Fitting a nanobody to a strand and a helix on a Bacteroides protein

How does a binder cover greasy side chains when charged ones sit right beside them? That is the problem on this dinitrogenase iron-molybdenum cofactor biosynthesis domain-containing protein from an unclassified Bacteroides, where a strand and a helix each mix the two. Every structure and every change in binding here is a computer prediction, with no lab measurement behind it.

The target: MKKIAIPMANRDVCDHFEEFQYFLIYDFENPACIREVIKYPPYPEIEKIPAWLIDNGVTDIIARGIDYHLVKKLNHSKIHVFVGAKKKNPEFLVMDFLNKNLETDEQMCY

The starting nanobody, numbered sequentially rather than by an antibody scheme: DVQLQASGGGSVQAGGSLRLSCVASQNLLLFEIIGWYRQVPGSQRERVALISGDTKIFAGSVEGRFTISRDNAKNSIYLQMNNLKPEDSAVYYCRAVRRKEYWGQGTQVTVSS

The predicted pose of the binder on its target:
């Protein structure tokens, strides 16, 4: 049902979306037993990332800083973006999402 | 201060099973996330299986083969590893997080083909 993607660099959630090296994708088909998968986009070009996320079935993104135009493009593709998440290990962000406690900050959209 | 003692590693042939245990020096209910990571020499530690409240998170590579459980009376978490593959060979570390993270000393798992 829901699949959440988190952009990662150097084992941390990216401070800026475009700095990604890979994505962690969390599959919530069974919310009691979440599957975490590491995915490397085959292309580094940011403009190809929305289509790639769609192909991987992503429904939501948890990000920190992210370009406003990219958010609009993702929203057009029916991908919701949580902007300005706290700098935490990704498993904590996933738990915040599940507990409906995920904090966001619209000002980190640039 | 929290201490974590990991045990149960060993050598098995592919297709075998092992059960890892991790005993905490404090009540497990104090931790937000507890679980297991693994590391192959030259690589970074990777998440294997975690528990937070009633929710479990598994690496996709182990889903359906590994299960994680806890026994709050014994302050212990367990990782049951079935259908082991050579790719599962690693040092397995237990981890617990409250205000800061705490790591066990690791237990070696070796799976031969």
């Amino acid at each position: 049902m829901k699949k959440i993607a988190i952009p990662m660099a150097n084992r941390d959630v990216c401070d800026h979306f475009e700095e990604f090296q890979y994505f962690l994708i969390y599959d919530f088909e069974n919310p009691a037993c979440i599957r975490e998968v590491i995915k490397y986009p085959p292309y580094p070009e940011i403009e190809k990332i929305p289509a790639w996320l769609i192909d991987n079935g992503v429904t939501d993104i948890i990000a920190r800083g992210i370009d406003y135009h990219l958010v609009k493009k993702l929203n057009h593709s029916k991908i919701h973006v949580f902007v300005g998440a706290k700098k935490k290990n990704p498993e904590f962000l996933v738990m915040d999402f599940l507990n409906k406690n995920l904090e966001t900050d619209e000002q980190m959209c640039y | 201060d929290v201490q974590l003692q990991a045990s149960g590693g060993g050598s098995v042939q592919a297709g075998g099973s092992l059960r890892l245990s991790c005993v905490a020096s404090q009540n497990l209910l104090l931790f937000e996330i507890i679980g297991w990571y693994r590391q192959v020499p030259g690589s970074q530690r990777e998440r294997v299986a975690l528990i937070s409240g009633d929710t479990k998170i598994f690496a996709g590579s182990v889903e359906g083969r590994f299960t994680i459980s806890r026994d709050n009376a014994k302050n212990s978490i367990y990782l049951q590893m079935n259908n082991l593959k050579p790719e599962d060979s690693a040092v397995y570390y237990c981890r617990a997080v409250r205000r800061k993270e705490y790591w066990g000393q690791g237990t070696q798992v070796t799976v031969s083909s």

The nanobody's CDR2 region pairs backbone to backbone with the target strand around I34 and E36. On the target helix, E91 meets binder Y37, R47 and R95, while F92 and M95 offer nonpolar surface. Swaps are always in the binder, and each mutant is built on and compared with the baseline, the best design so far.

What happens with T55→I and I57→W, where the threonine touches target I34 and M95, and the isoleucine Y26 and I34? Predicted binding is far weaker, and the mutant has no reliable placement. Tryptophan may be too bulky, but either swap could be responsible.

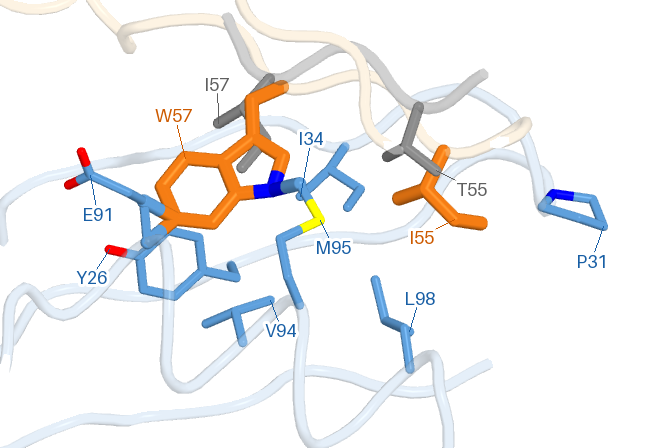
I57→W and T55→I near target Y26, I34 and M95, with old side chains gray, new ones orange and target residues blue. These views use one predicted model apiece and draw its polar contacts as dashes; the discussion ignores those that don't recur across predictions.

How about S52→V, beside target M95, with I57→P at the Y26 and I34 contact? This mutant ranks far worse, and its position is uncertain. Proline lacks a backbone NH and could distort the stretch that pairs with the target, though valine's part is unknown.

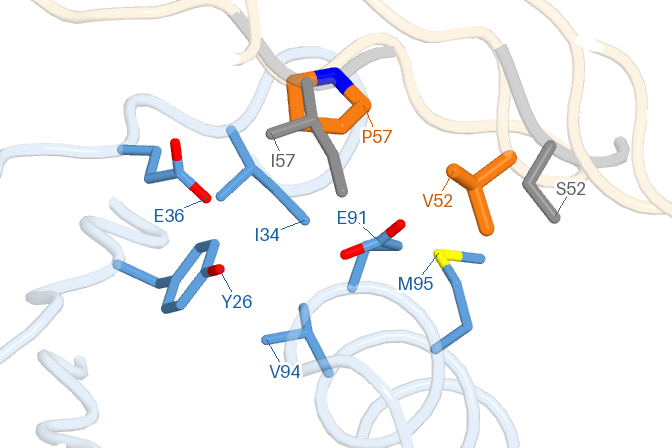
I57→P and S52→V, laid onto the earlier pose, near target Y26, I34 and M95.

What does R95→F do to a CDR3 residue that forms a salt bridge with target E91? The modelled interaction gets weaker. The ring reaches target F92, but the bridge is gone, and binder E32 and I33 lose contacts with the helix. Nonpolar contact seems a poor trade for the charge pair.

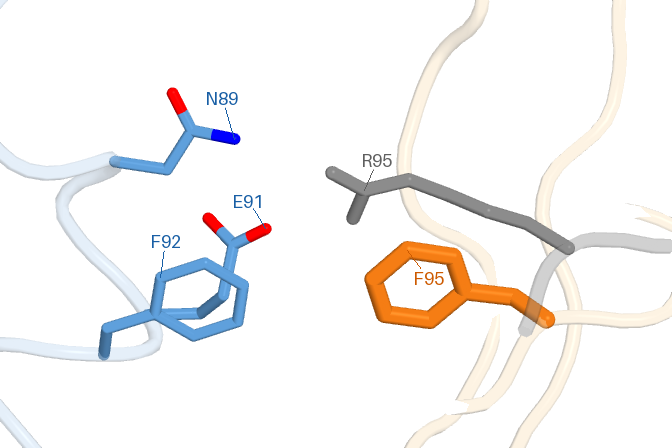
R95→F beside target E91 and F92.

Does T55→V matter, against target I34 and M95? It is predicted to be harmless, with no real gain. Valine keeps both neighbors and adds L98, so the threonine hydroxyl appears dispensable.

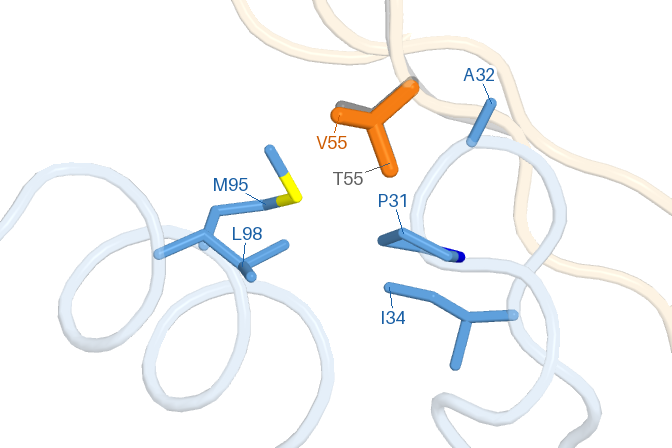
T55→V near target I34, M95 and L98.

What of F58→Y with V97→H? F58 lies against target C33 and makes backbone hydrogen bonds to I34 and E36, while V97 touches F92. The mutant is expected to be a stronger binder and becomes the baseline. Both new residues keep the same partners, so the contacts explain neither the gain nor which swap supplies it.

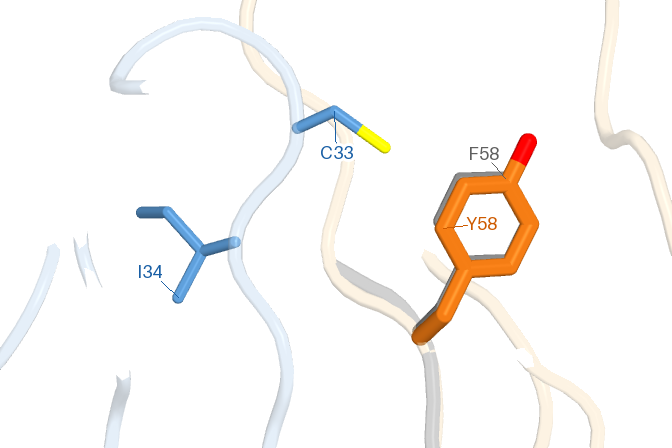
F58→Y beside target C33 and I34.

How do T55→L, next to target I34 and M95, and H97→K, next to F92, fare together? The mutant ranks far worse and finds no dependable binding position. Lysine may suit F92 less than a ring does, but leucine could also be at fault.

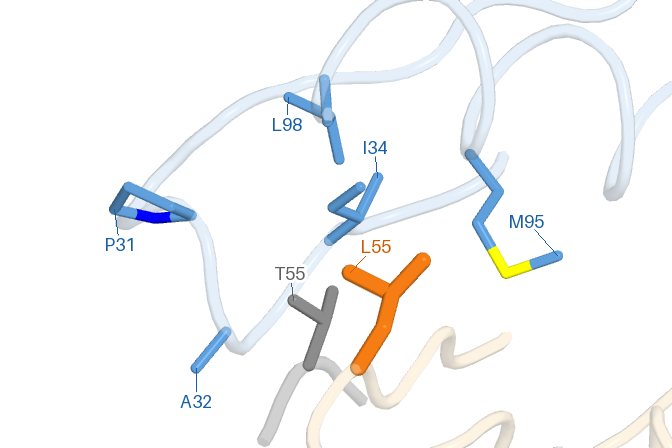
T55→L near target I34, M95 and L98.

And I33→L with I57→L, where the first touches target E91 and F92 and the second Y26 and I34? Predicted binding is about the same. L33 keeps its partners, and L57 adds E36 and M95 to its own. Similar size and greasiness probably make the pair tolerable, but the baseline stays.

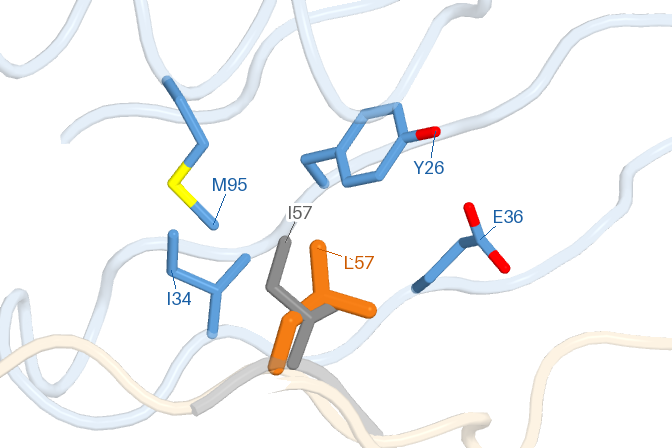
I57→L among target Y26, I34, E36 and M95.

What about I57→V, against target Y26 and I34, with H97→I, against F92? The pair is predicted to be very harmful, leaving the complex poorly defined. A shorter side chain at 57, the lost ring at 97, or both could be the cause.

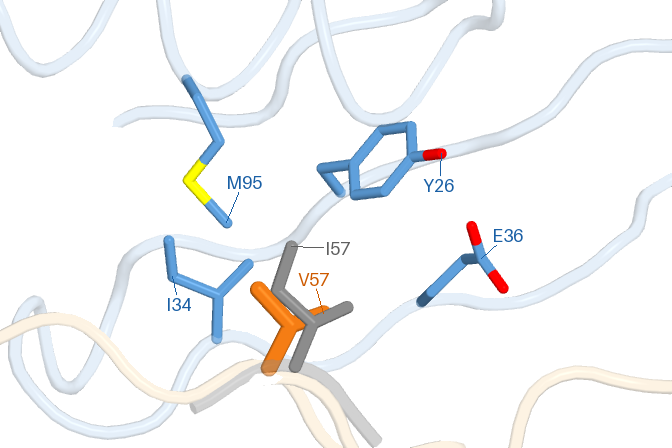
I57→V near target Y26, I34 and M95.

What comes of L50→N and S52→I, which border target E91 and M95 respectively? The modelled interaction weakens. N50 hydrogen bonds to E91, and I52 touches both E91 and M95. The new bond may not repay the loss of leucine's packing, or isoleucine may crowd the glutamate.

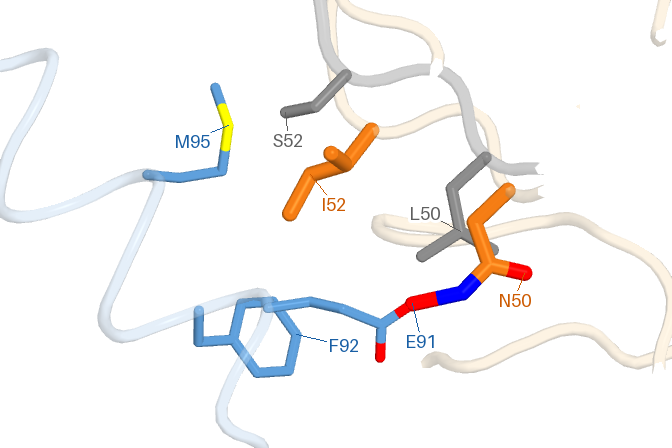
S52→I and L50→N near target E91 and M95.

How does the design take I33→Y, at target E91 and F92, with Y58→F, undoing the earlier swap beside C33? It ranks worse. The nanobody shifts, with Y33 hydrogen bonding to target K88 and D96 and touching F92 and M95. F58 now pairs with A32 and I34 instead of I34 and E36. The larger ring at 33 may push the strand out of register, though the reversion could contribute.

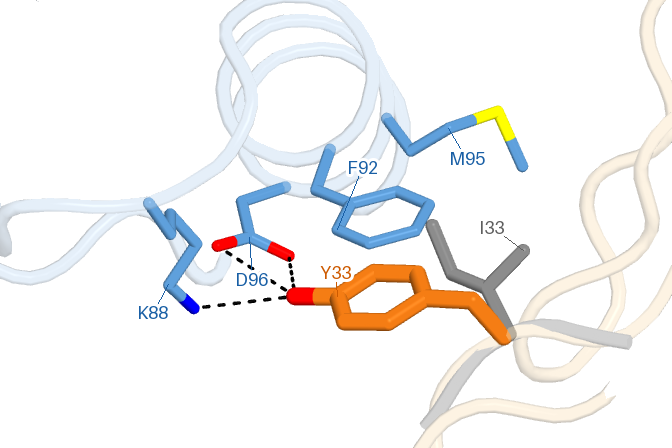
I33→Y near target K88, F92, M95 and D96, with the old binder laid onto the new pose.

What does S52→T, a single extra methyl group beside target M95, do? Predicted binding is stronger, and this becomes the baseline. T52 only grazes M95 and L98, but binder E32 and I33 now reach M95, while T55 trades M95 for L98. The benefit seems indirect, coming from how the neighbors settle around the helix.

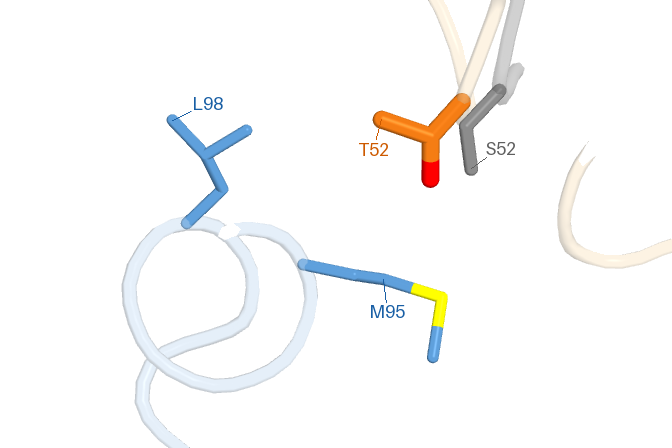
S52→T near target M95 and L98.

What about T55→I, now against target I34 and L98, with H97→V, restoring the original residue at F92? The mutant is expected to be a much weaker binder. Both positions keep their partners, so the contacts leave this unexplained. Every replacement of H97 has accompanied a large drop, but always alongside another swap.

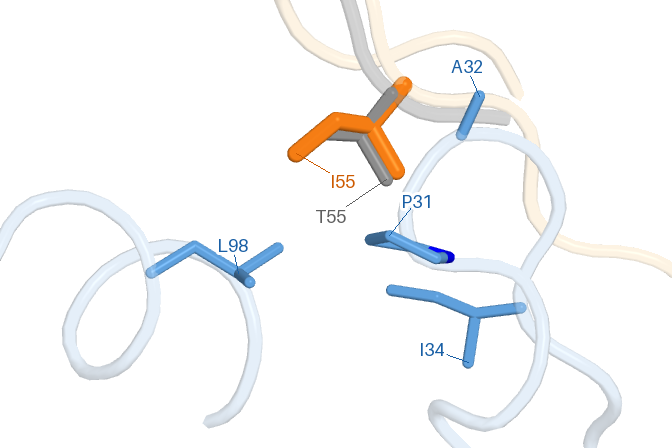
T55→I near target I34 and L98.

How do T55→Y, at target I34 and L98, and R99→K, which has no lasting target contact, compare? The mutant ranks about level with the baseline. Y55 extends to target P31, and K99 stays uninvolved. There is evidently room for a ring at 55.

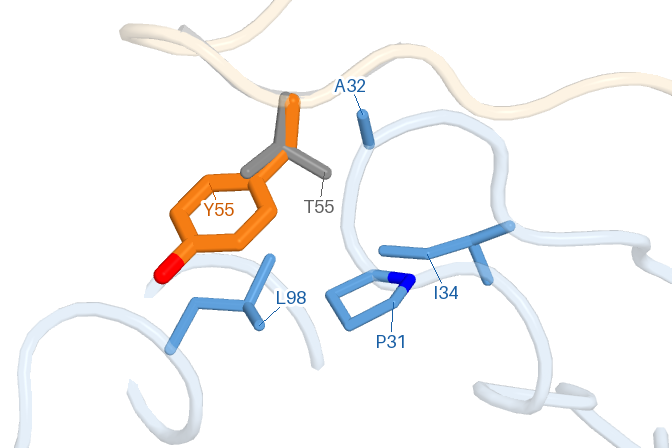
T55→Y near target P31, I34 and L98.

Does A59→S change anything, given that the alanine only brushes target E36? Predicted binding hardly moves. Serine is just as peripheral, and a salt bridge from binder E63 to target R35 appears without a clear payoff.

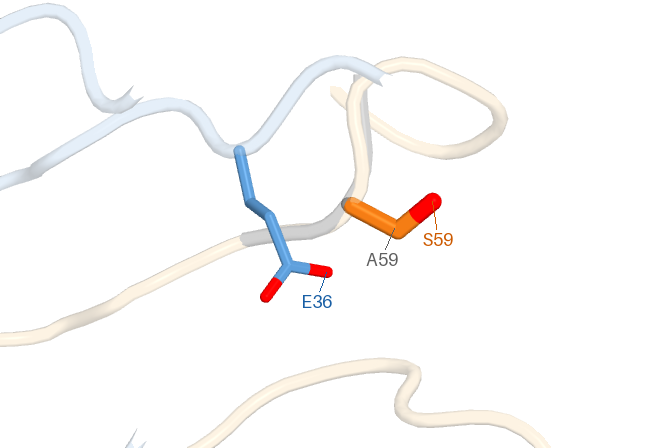
A59→S beside target E36.

What about I33→V, trimming a side chain that touches target E91, F92 and M95? The modelled interaction gets far weaker. Valine retains only F92, while binder E32 loses M95 and R47 packs less against E91. This lone swap suggests that position 33 needs enough length to span the helix face.

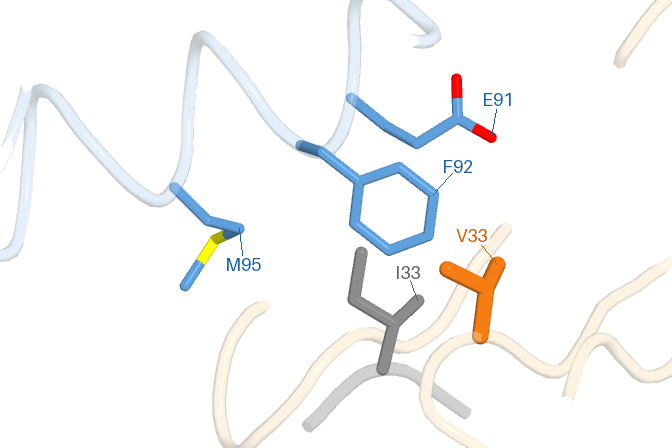
I33→V near target E91, F92 and M95.

What follows from Y58→D, at target C33 and the paired strand, with A59→L, at the edge of E36? The mutant ranks far worse, with no trustworthy placement. Aspartate removes the ring and brings negative charge near an acidic strand, while leucine adds bulk. Either could upset the pairing.

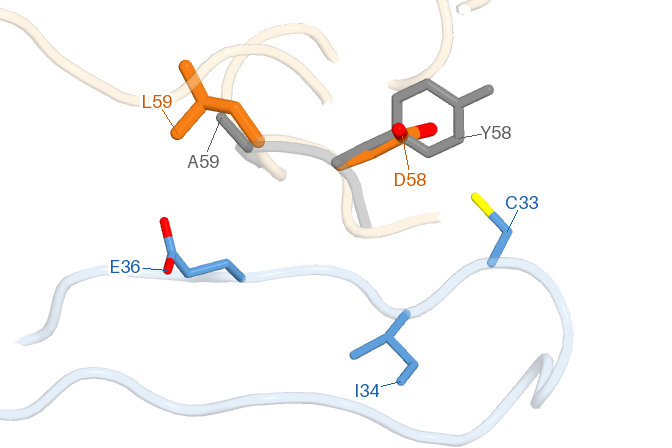
Y58→D and A59→L near target C33, I34 and E36.

How does T55→Y do alone, at target I34 and L98? It is predicted to be harmless but no improvement. The ring again adds P31, while binder K56 loses its backbone hydrogen bond to A32, so the two effects may cancel.

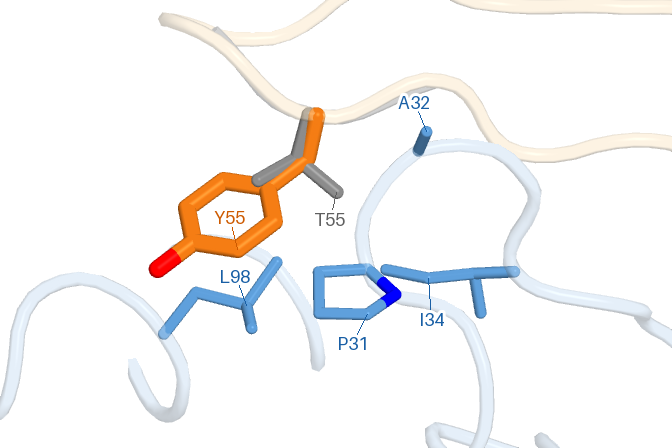
T55→Y near target P31, A32, I34 and L98.

What if T55→Y, at that same spot, comes with I33→L, at target E91, F92 and M95? Predicted binding is stronger, and both swaps enter the baseline. Y55 covers P31, I34 and L98, with the K56 bond to A32 intact. L33 keeps E91 and F92 but gives up M95. Since tyrosine alone is neutral, leucine appears to tip the balance, perhaps only in this combination.

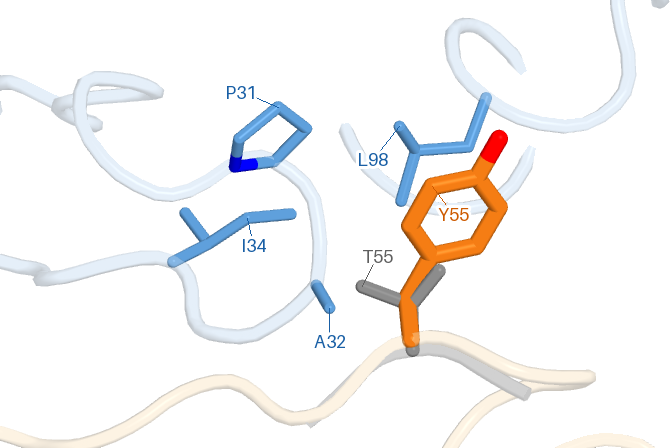
T55→Y beside target P31, I34 and L98.

What does R95→E do, where the arginine bridges to target E91 and touches F92? The swap is predicted to be harmful. Glutamate holds no lasting contact with the target. As with phenylalanine, the salt bridge is lost, and here like charges probably repel too.

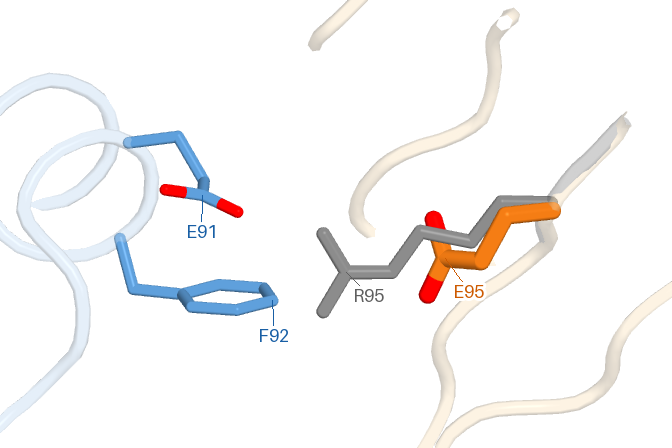
R95→E near target E91 and F92.

The best design overall carries I33→L, S52→T, T55→Y, F58→Y and V97→H. It ranks far better than the start, and its predicted interface is a confident one.

Its sequence: DVQLQASGGGSVQAGGSLRLSCVASQNLLLFELIGWYRQVPGSQRERVALITGDYKIYAGSVEGRFTISRDNAKNSIYLQMNNLKPEDSAVYYCRAHRRKEYWGQGTQVTVSS

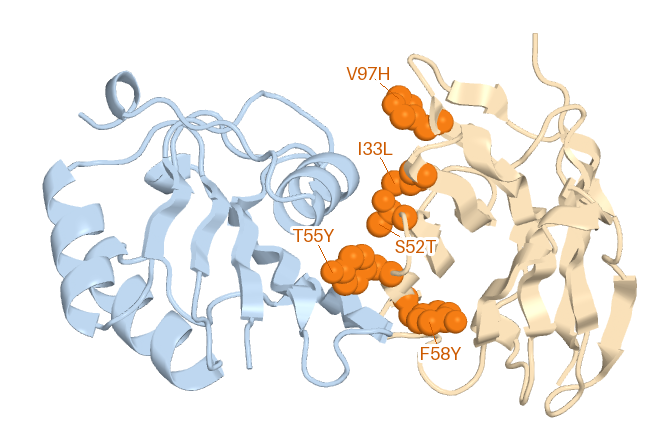
The final complex, with the target pale blue, the binder pale orange and the changed side chains as orange spheres.

So what does this target want? Along its strand, the predictions favor backbone pairing from binder K56, Y58 and G60 to target A32, I34 and E36. They favor isoleucine or leucine at binder 57 against Y26 and I34, and an aromatic ring at 58 against C33. Tyrosine at 55 fits over P31, I34 and L98, though it helps only alongside L33.

On the helix, they favor positive charge facing target E91, from binder R95 and R47, with a hydrogen bond from Y37. Leucine or isoleucine at binder 33 suits E91 and F92, threonine at 52 suits the space by M95, and histidine at 97 is worth keeping against F92, although its effect is never isolated.

The clearest things to avoid are shortening 33 to valine and giving up the arginine at 95. Tyrosine at 33, asparagine at 50, valine or isoleucine at 52, leucine or isoleucine at 55, tryptophan, proline or valine at 57, aspartate at 58 and leucine at 59 are suspect, but only from paired swaps. Extra contacts alone are a poor guide here, since several mutants gain them and rank no better.